The site on this target, a YqgQ family protein from Bacillaceae, posed a problem of mixed chemistry. Its helices placed leucines and other nonpolar side chains among glutamates, lysines and arginines, so a binder had to cover oily surface while accommodating charges of both signs.

Target sequence: MKSFYDVQQVLKRFGTFIYTRSRETDIMMMEEELHELYNQKMIERETFLQGLLILKSELRQVKEKEGQ

Starting nanobody: QVQLVESGGGSVQAGGSLRLSCAASGYTDLVVAYGWFRQAPGKEREGVAALSTLDGDTYYADSVKGRFTVSLDNAKNTVYLQMNSLKPEDTALYYCAAGRSIFISDLSERLVDYWGQGTQVTVSA

Predicted structure:
């Protein structure tokens, strides 16, 4: 799992599709869903942590663009 | 459940240094951020420093940049705050904090999940 798209596909396999007008809002909702899947033991710890790391990288890019 | 225990507080003269420690124990698998907050008498608690366990990124309040360094020893689950060039205005009760969210760059306590009981730092002129 290497990209924001891959995190979207993981969530989609469990019936969750998150797409709003705000990428920051999408990241927040995706973080919450990853936590739920991990708490329910539907994803492995490595998938959970890799997902969070990808979301953090995307959040950094979003915040840098907002400073423009 | 995560427990956080701070140590290393004390009294020091202005210009001095202290290192705070925070031992984390319990179920730390979900902790993706550690931070330090402080509260001076009569003031609101404010964020001082934070560290992401995912990639090692660090964040600092403007008032402490260049003087304070947050770090993590993964093997010991212990977070440190190295405080150099201390000033009287750094006098406060310092709290260790842990969280499960990646939203930590603004140093807000809103997403803190676990708190320590605090350790006092007093800086005399």
């Amino acid at each position: 799992m290497k990209s924001f798209y891959d995190v979207q596909q993981v969530l989609k396999r469990f019936g969750t599709f998150i797409y709003t007008r705000s990428r920051e809002t999408d990241i927040m909702m995706m973080e919450e869903e990853l936590h739920e899947l991990y708490n329910q033991k539907m994803i492995e710890r490595e998938t959970f942590l890799q997902g969070l790391l990808i979301l953090k990288s995307e959040l950094r890019q979003v915040k840098e663009k907002e400073g423009q | 459940q995560v427990q956080l225990v701070e140590s290393g507080g004390g009294s020091v003269q202005a210009g001095g240094s202290l290192r705070l420690s925070c031992a984390a124990s319990g179920y730390t698998d979900l902790v993706v951020a550690y931070g330090w907050f402080r509260q001076a008498p009569g003031k609101e608690r404010e964020g001082v420093a934070a560290l992401s366990t995912l990639d090692g990124d660090t964040y600092y309040a403007d008032s402490v940049k260049g003087r304070f360094t947050v770090s993590l020893d993964n093997a010991k689950n212990t977070v440190y705050l190295q405080m150099n060039s201390l000033k009287p205005e750094d006098t406060a009760l310092y709290y260790c904090a842990a969280g499960r969210s990646i939203f930590i760059s603004d140093l807000s306590e809103r997403l803190v999940d676990y708190w320590g009981q605090g350790t006092q730092v007093t800086v005399s002129a």

Residues are numbered sequentially along each chain, not by an antibody scheme. All structures and changes in binding came from computation, not experiment.

The nanobody began with all three binding loops on the target. CDR1 reached the target's Tyr38, Arg45 and Phe48, CDR2 gathered around its Leu52, Leu53 and Lys56, and CDR3 lay across residues including Glu31, His35 and Leu59. Every mutation was made in the nanobody, on the best design so far.

## Design 1: positions 30 and 103

Leu30→Gly with Phe103→Thr gave a much poorer predicted binder. In the starting design, Leu30 of CDR1 had rested against the target's Tyr38 and Phe48, while Phe103 of CDR3 covered its Glu24, Ile27, Met28 and Leu59. The mutant could not be placed reliably. Nonpolar bulk had been removed at both sites, so neither could be blamed alone.

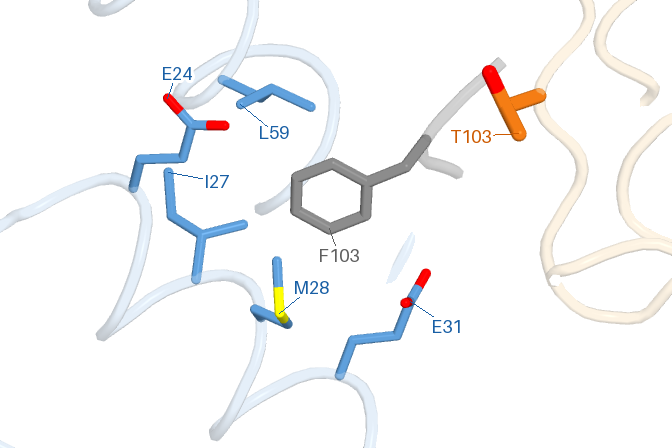
Phe103→Thr laid onto the earlier pose near Ile27, Met28 and Leu59, with the old side chain gray, the new one orange and target residues blue. Each close-up shows one of several predicted models, with close polar atoms joined by dashes; the text counts only contacts that most of the models share.

## Design 2: positions 103 and 105

Predicted affinity fell sharply with Phe103→Leu and Ser105→Asn, and the binding geometry became uncertain. Ser105 had only grazed the target's Lys63, which made the loss of the well-engaged phenylalanine the likelier cause. Leucine is nonpolar but lacks the ring's broad face, although the paired mutation left this explanation untested.

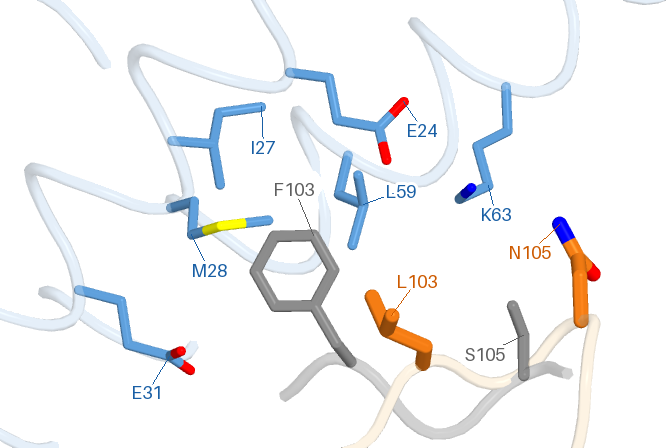
Phe103→Leu and Ser105→Asn laid onto the earlier pose, with the target's Ile27, Met28, Leu59 and Lys63.

## Design 3: positions 30 and 102

Leu30→Gln and Ile102→Arg together were expected to reduce affinity. Gln30 kept the contacts with the target's Tyr38 and Phe48 and added hydrogen bonds to its His35. Ile102 in CDR3 had touched the target's Glu31, Leu55, Lys56 and Leu59, with a backbone hydrogen bond to Glu31, whereas arginine retained only Lys56. Placing a positive charge among leucines and beside a lysine plausibly outweighed the new bonds.

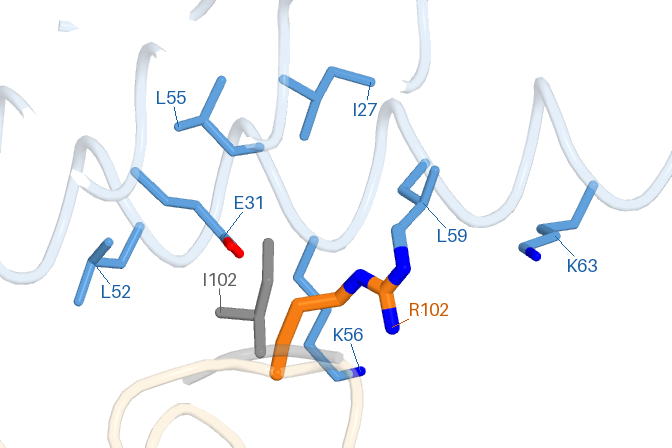
Ile102→Arg among the target's Glu31, Leu55, Lys56 and Leu59.

## Design 4: position 99

Gly99→Ser produced a better predicted binder, which became the best design so far. Neither residue at this CDR3 position made lasting contact with the target, so the contacts did not explain the gain. Serine allows fewer backbone conformations than glycine and may have steadied the loop.

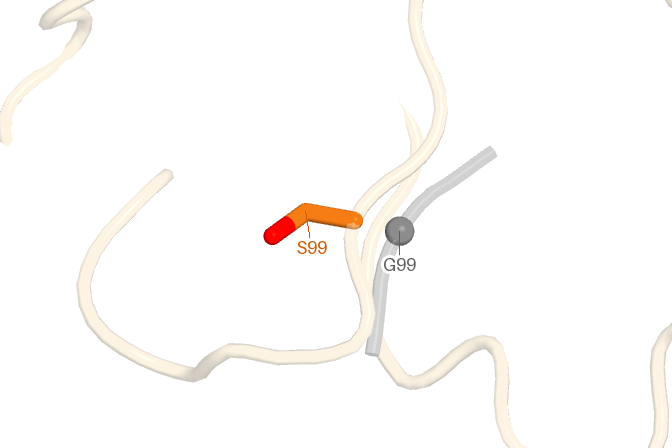
Gly99→Ser, with no target residue near enough to be drawn.

## Design 5: positions 52 and 59

With Ser52→Asp and Tyr59→Ala, the nanobody was far less likely to bind, by the model. Both CDR2 residues had met the target's Lys56, the serine by close contact and the tyrosine through a hydrogen bond. Asp52 formed a salt bridge to that lysine, but Ala59 no longer reached the target. Either the lost tyrosine or the crowding of another carboxylate near the nanobody's Asp55 and Asp57 could have been responsible.

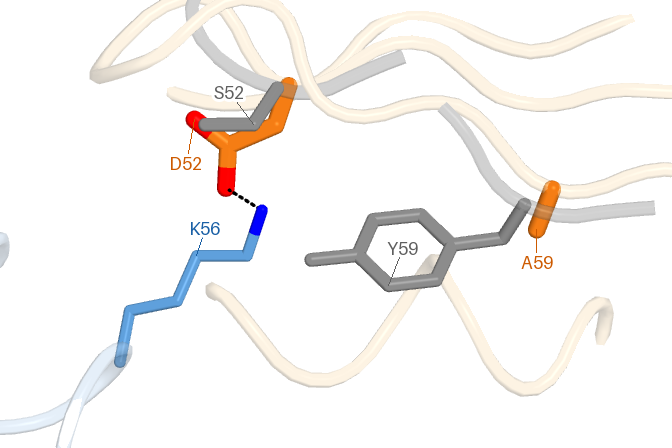
Ser52→Asp and Tyr59→Ala around the target's Lys56.

## Design 6: position 52

Ser52→Pro alone brought a large predicted loss. The serine had sat against the target's Lys56, and with proline no dependable complex emerged. Proline removes both the hydroxyl and the backbone NH and restricts the chain, so it may have distorted the loop surrounding that lysine.

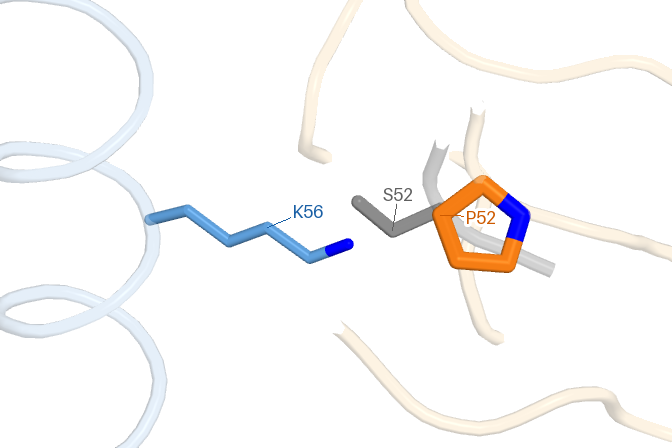
Ser52→Pro beside the target's Lys56.

## Design 7: positions 32 and 103

The combination of Val32→Leu and Phe103→Gly was expected to reduce affinity greatly. Leucine in CDR1 made firmer contact with the target's Leu52 than valine had, but Gly103 merely brushed Met28 and Leu59 of the patch the ring had covered. The backbone hydrogen bond from the nanobody's Asp29 to the target's Arg45 also disappeared. The added nonpolar contact apparently could not compensate.

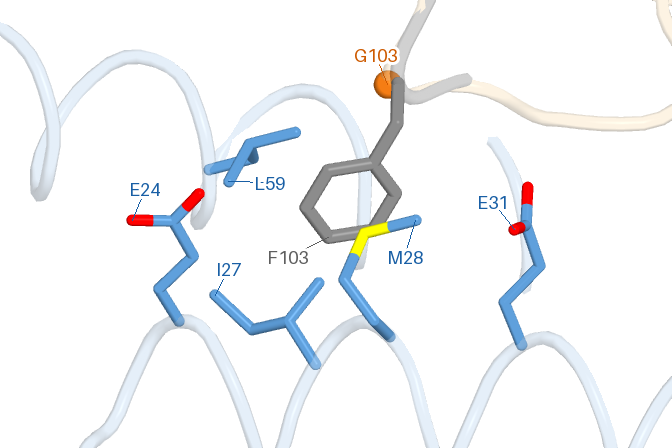
Phe103→Gly facing the target's Glu24, Ile27, Met28 and Leu59.

## Design 8: position 106

Asp106→Tyr left predicted affinity essentially unchanged and was not kept. The CDR3 aspartate had formed a salt bridge with the target's Lys63 while lying close to the like-charged Glu24. Tyrosine instead leaned against Lys63 and hydrogen-bonded to Glu24. Giving up an attraction while relieving a repulsion seemed to be an even exchange.

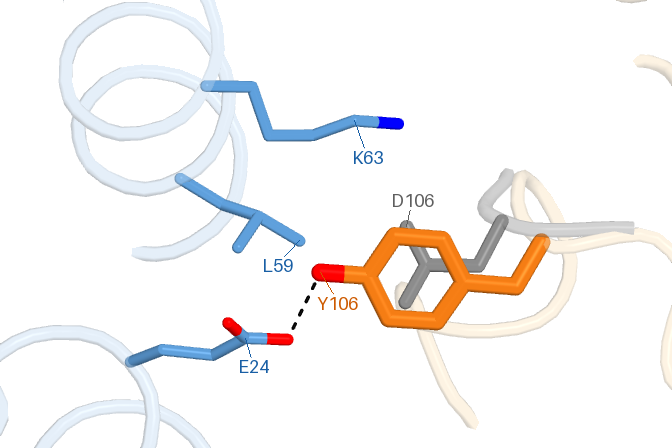
Asp106→Tyr with the target's Glu24, Leu59 and Lys63.

## Design 9: position 103

Phe103→Val made a far poorer predicted binder. Valine still touched the target's Leu59 but fell short of Glu24, Ile27 and Met28, and the nanobody's Asp106 lost its salt bridge to the target's Lys63. This single mutation isolated position 103 and suggested that nonpolar character was insufficient without the reach to span the patch.

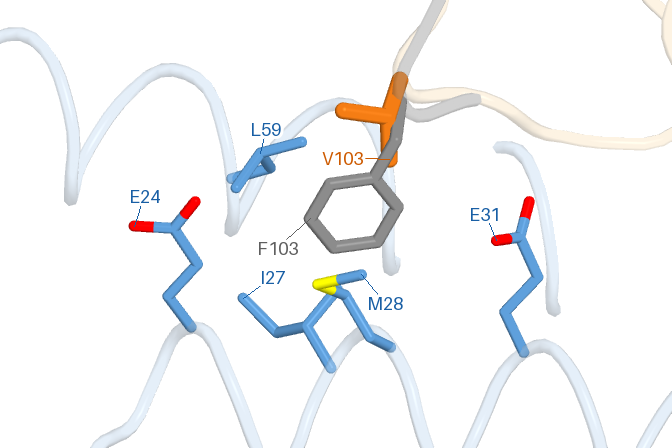
Phe103→Val near the target's Glu24, Ile27, Met28 and Leu59.

## Design 10: position 55

A large predicted loss followed Asp55→Asn. The CDR2 aspartate had lain against the target's Leu53 and Lys56 and formed a salt bridge with the latter, while asparagine kept only Leu53. Because the two side chains are nearly the same size and shape, the negative charge was probably what mattered.

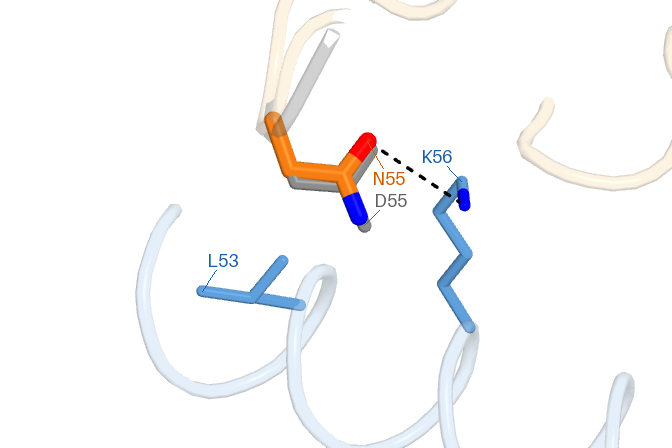
Asp55→Asn next to the target's Leu53 and Lys56.

## Design 11: position 54

Leu54→Asp made binding much less likely, by the model, and left the nanobody without a credible placement. This CDR2 leucine had nestled against the target's Leu52 and Leu53. A carboxylate there would have to shed water against hydrocarbon, a cost that the nearby Lys56 of the target apparently did not repay.

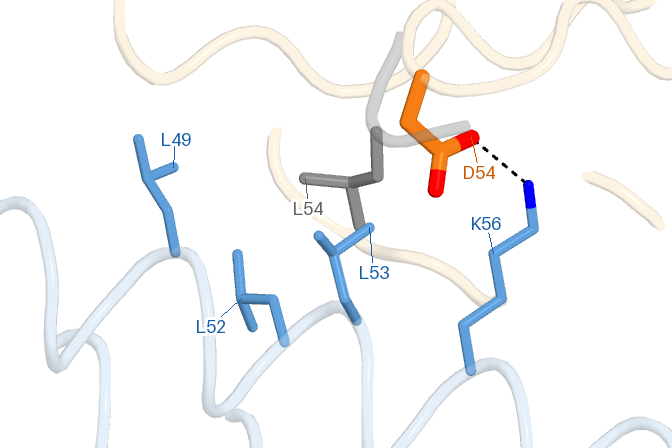
Leu54→Asp with the target's Leu49, Leu52, Leu53 and Lys56.

## Design 12: positions 100 and 103

Arg100→His and Phe103→Asn lowered predicted affinity steeply, and no trustworthy pose was found. Arg100 in CDR3 had hydrogen-bonded to the target's His35 through its backbone, which histidine could in principle also do. Asparagine, however, is small and polar, a poor match for the target's Ile27, Met28 and Leu59. Given the valine result, position 103 was the stronger suspect.

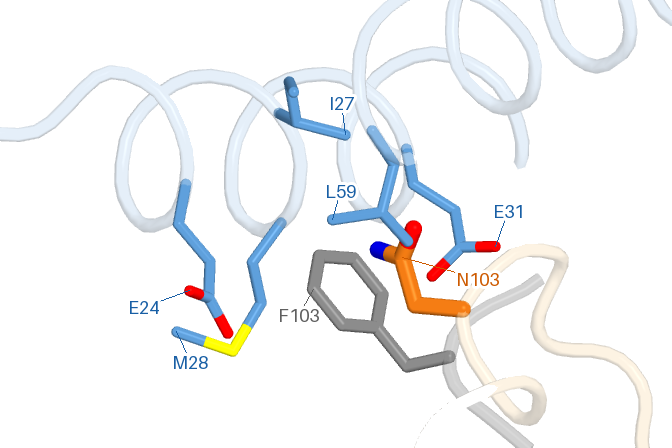
Phe103→Asn laid onto the earlier pose, near the target's Ile27, Met28 and Leu59.

## Design 13: positions 30 and 113

Leu30→Asp with Asp113→Asn yielded a predicted gain, and both joined Ser99 in the best design so far. Asp30 stayed against the target's Phe48 but gave up Tyr38, while the nanobody's Arg100 gained a hydrogen bond and closer contact with the target's His35. Position 113 in CDR3 had no persistent target contact before or after. The gain could not be assigned to either mutation, but position 30 evidently did not require leucine.

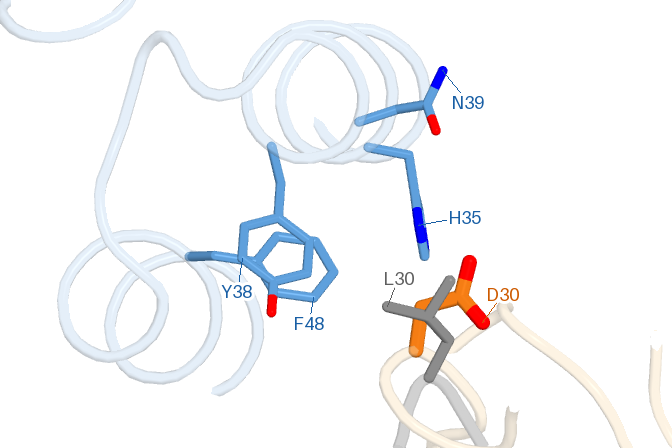
Leu30→Asp near the target's His35, Tyr38 and Phe48.

## Design 14: positions 54 and 102

Leu54→Ser and Ile102→Met resulted in a much poorer predicted binder whose position on the target was unresolved. Serine offered little to the target's Leu52 and Leu53, echoing the earlier polar replacement at position 54. Methionine stayed nonpolar, but its flexible, unbranched chain may have fitted the target's Leu55, Lys56 and Leu59 less snugly than isoleucine. Their separate costs were unknown.

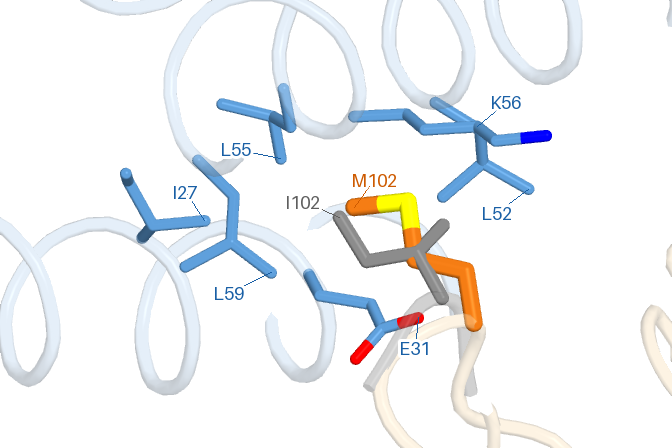
Ile102→Met among the target's Glu31, Leu55, Lys56 and Leu59.

## Design 15: positions 30 and 102

Predicted affinity dropped heavily with Asp30→Leu and Ile102→Arg, and the model found no convincing arrangement of the complex. Leucine at position 30, next to the target's Phe48, had been compatible with a defined pose in earlier designs. Suspicion therefore fell mainly on arginine, which again replaced the isoleucine lying against the target's Leu55 and Leu59, although the reversion may have contributed.

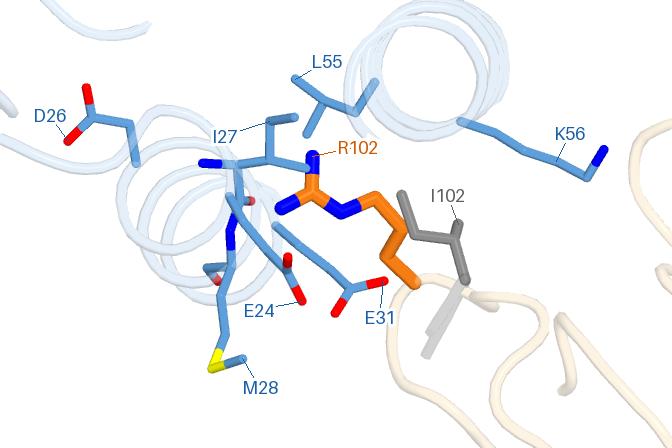
Ile102→Arg laid onto the earlier pose, with the target's Ile27, Glu31, Leu55 and Lys56.

## Design 16: position 107

Leu107→Phe was expected to enhance affinity and was added to the best design so far. Neither side chain engaged the target consistently. Elsewhere in CDR3, Phe103 gained contact with the target's Glu31, Asp106 was no longer close to its Glu24, and Arg100 lost its added hydrogen bond to His35. The larger ring may have adjusted the loop, an indirect effect that the contacts could not establish.

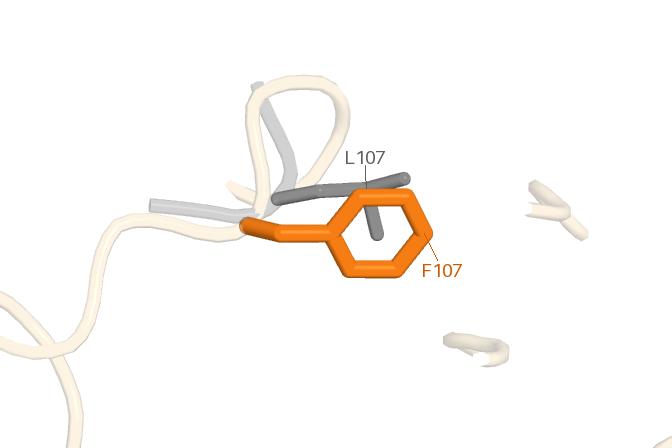
Leu107→Phe, with no target residue within drawing range.

## Design 17: position 52

Ser52→Tyr made the nanobody less likely to bind, by the model. Tyrosine touched the target's Lys56 as serine had, but the nanobody's Tyr59 lost its hydrogen bond to that lysine, and its Phe103 lost contact with the target's Glu31. Together with the aspartate and proline designs, this suggested that the position suited a small, uncharged residue that left the backbone unconstrained.

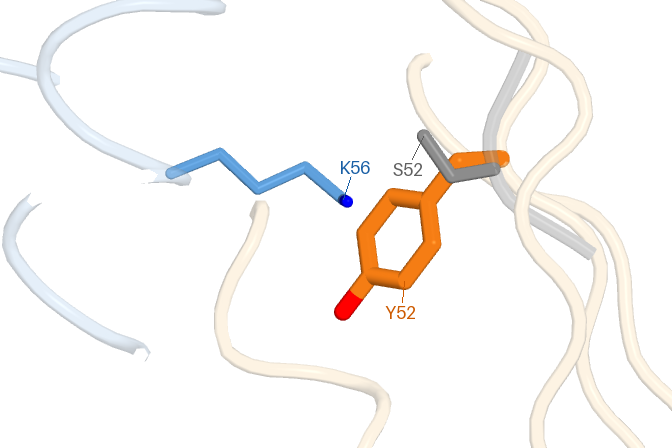
Ser52→Tyr beside the target's Lys56.

## Design 18: positions 30 and 101

Asp30→Ser and Ser101→Gln caused a large predicted loss. Ser30 left the target's Phe48 and only skimmed its His35. In CDR3, Gln101 lay against the target's Glu31 without the hydrogen bond that serine had made. The nanobody's Ile104 gained contact with the target's Lys56 and Leu59, but Phe103 slipped off Glu24 and Ile27, and Tyr59 lost its bond to Lys56. The longer glutamine may have displaced the loop, though neither mutation was tested alone.

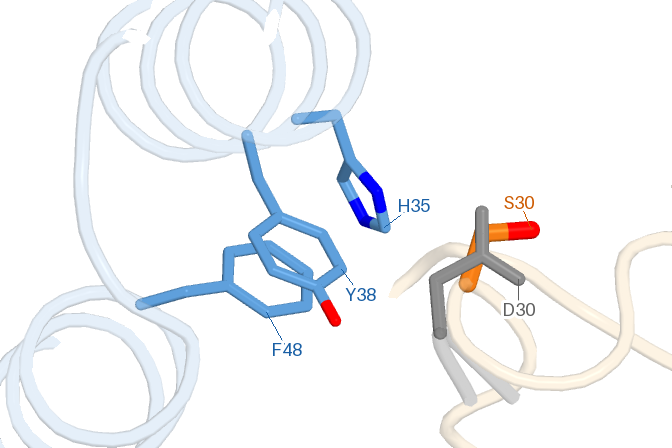
Asp30→Ser near the target's His35, Tyr38 and Phe48.

## The resulting nanobody

Design 16 was the best overall, carrying Leu30→Asp, Gly99→Ser, Leu107→Phe and Asp113→Asn. It was a far better predicted binder than the starting nanobody, and its interface was modelled with confidence.

Final sequence: QVQLVESGGGSVQAGGSLRLSCAASGYTDDVVAYGWFRQAPGKEREGVAALSTLDGDTYYADSVKGRFTVSLDNAKNTVYLQMNSLKPEDTALYYCAASRSIFISDFSERLVNYWGQGTQVTVSA

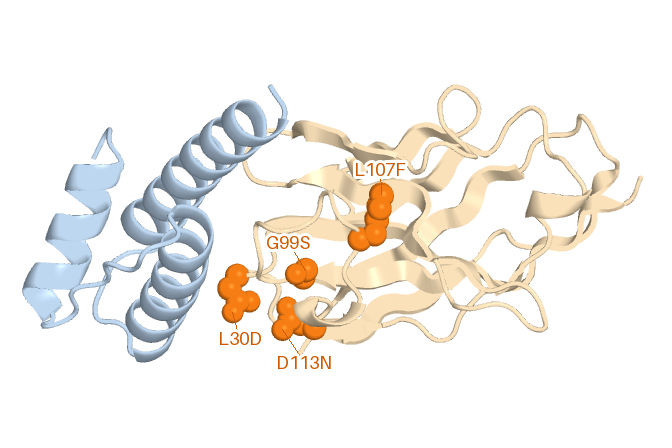
The whole final complex, with the target pale blue, the nanobody pale orange and the side chains that differ from the start as orange spheres.

The predictions favored keeping nonpolar side chains on the target's nonpolar patches. The nanobody's Phe103 supplied a broad ring over Ile27, Met28 and Leu59, and its Leu54 covered Leu52 and Leu53. Ile102 lay against Leu55 and Leu59, although it was never mutated alone.

Around the target's Lys56, the predictions favored a negative charge at nanobody position 55 and a small serine at 52, with Asp57 and Tyr59 completing the polar arrangement. The best design also kept hydrogen bonds from Ser101 and the Ile102 backbone to the target's Glu31, and from the Arg100 and Asp29 backbones to its His35 and Arg45, respectively. Positions 30 and 106 accepted more varied chemistry, and predicted gains came from serine at 99 and phenylalanine at 107, both outside direct contact.

The predictions argued against smaller side chains at 103, polar ones at 54, arginine at 102, loss of charge at 55, and bulk or proline at 52. They also discouraged adding a hydrogen bond or salt bridge at the expense of these established contacts.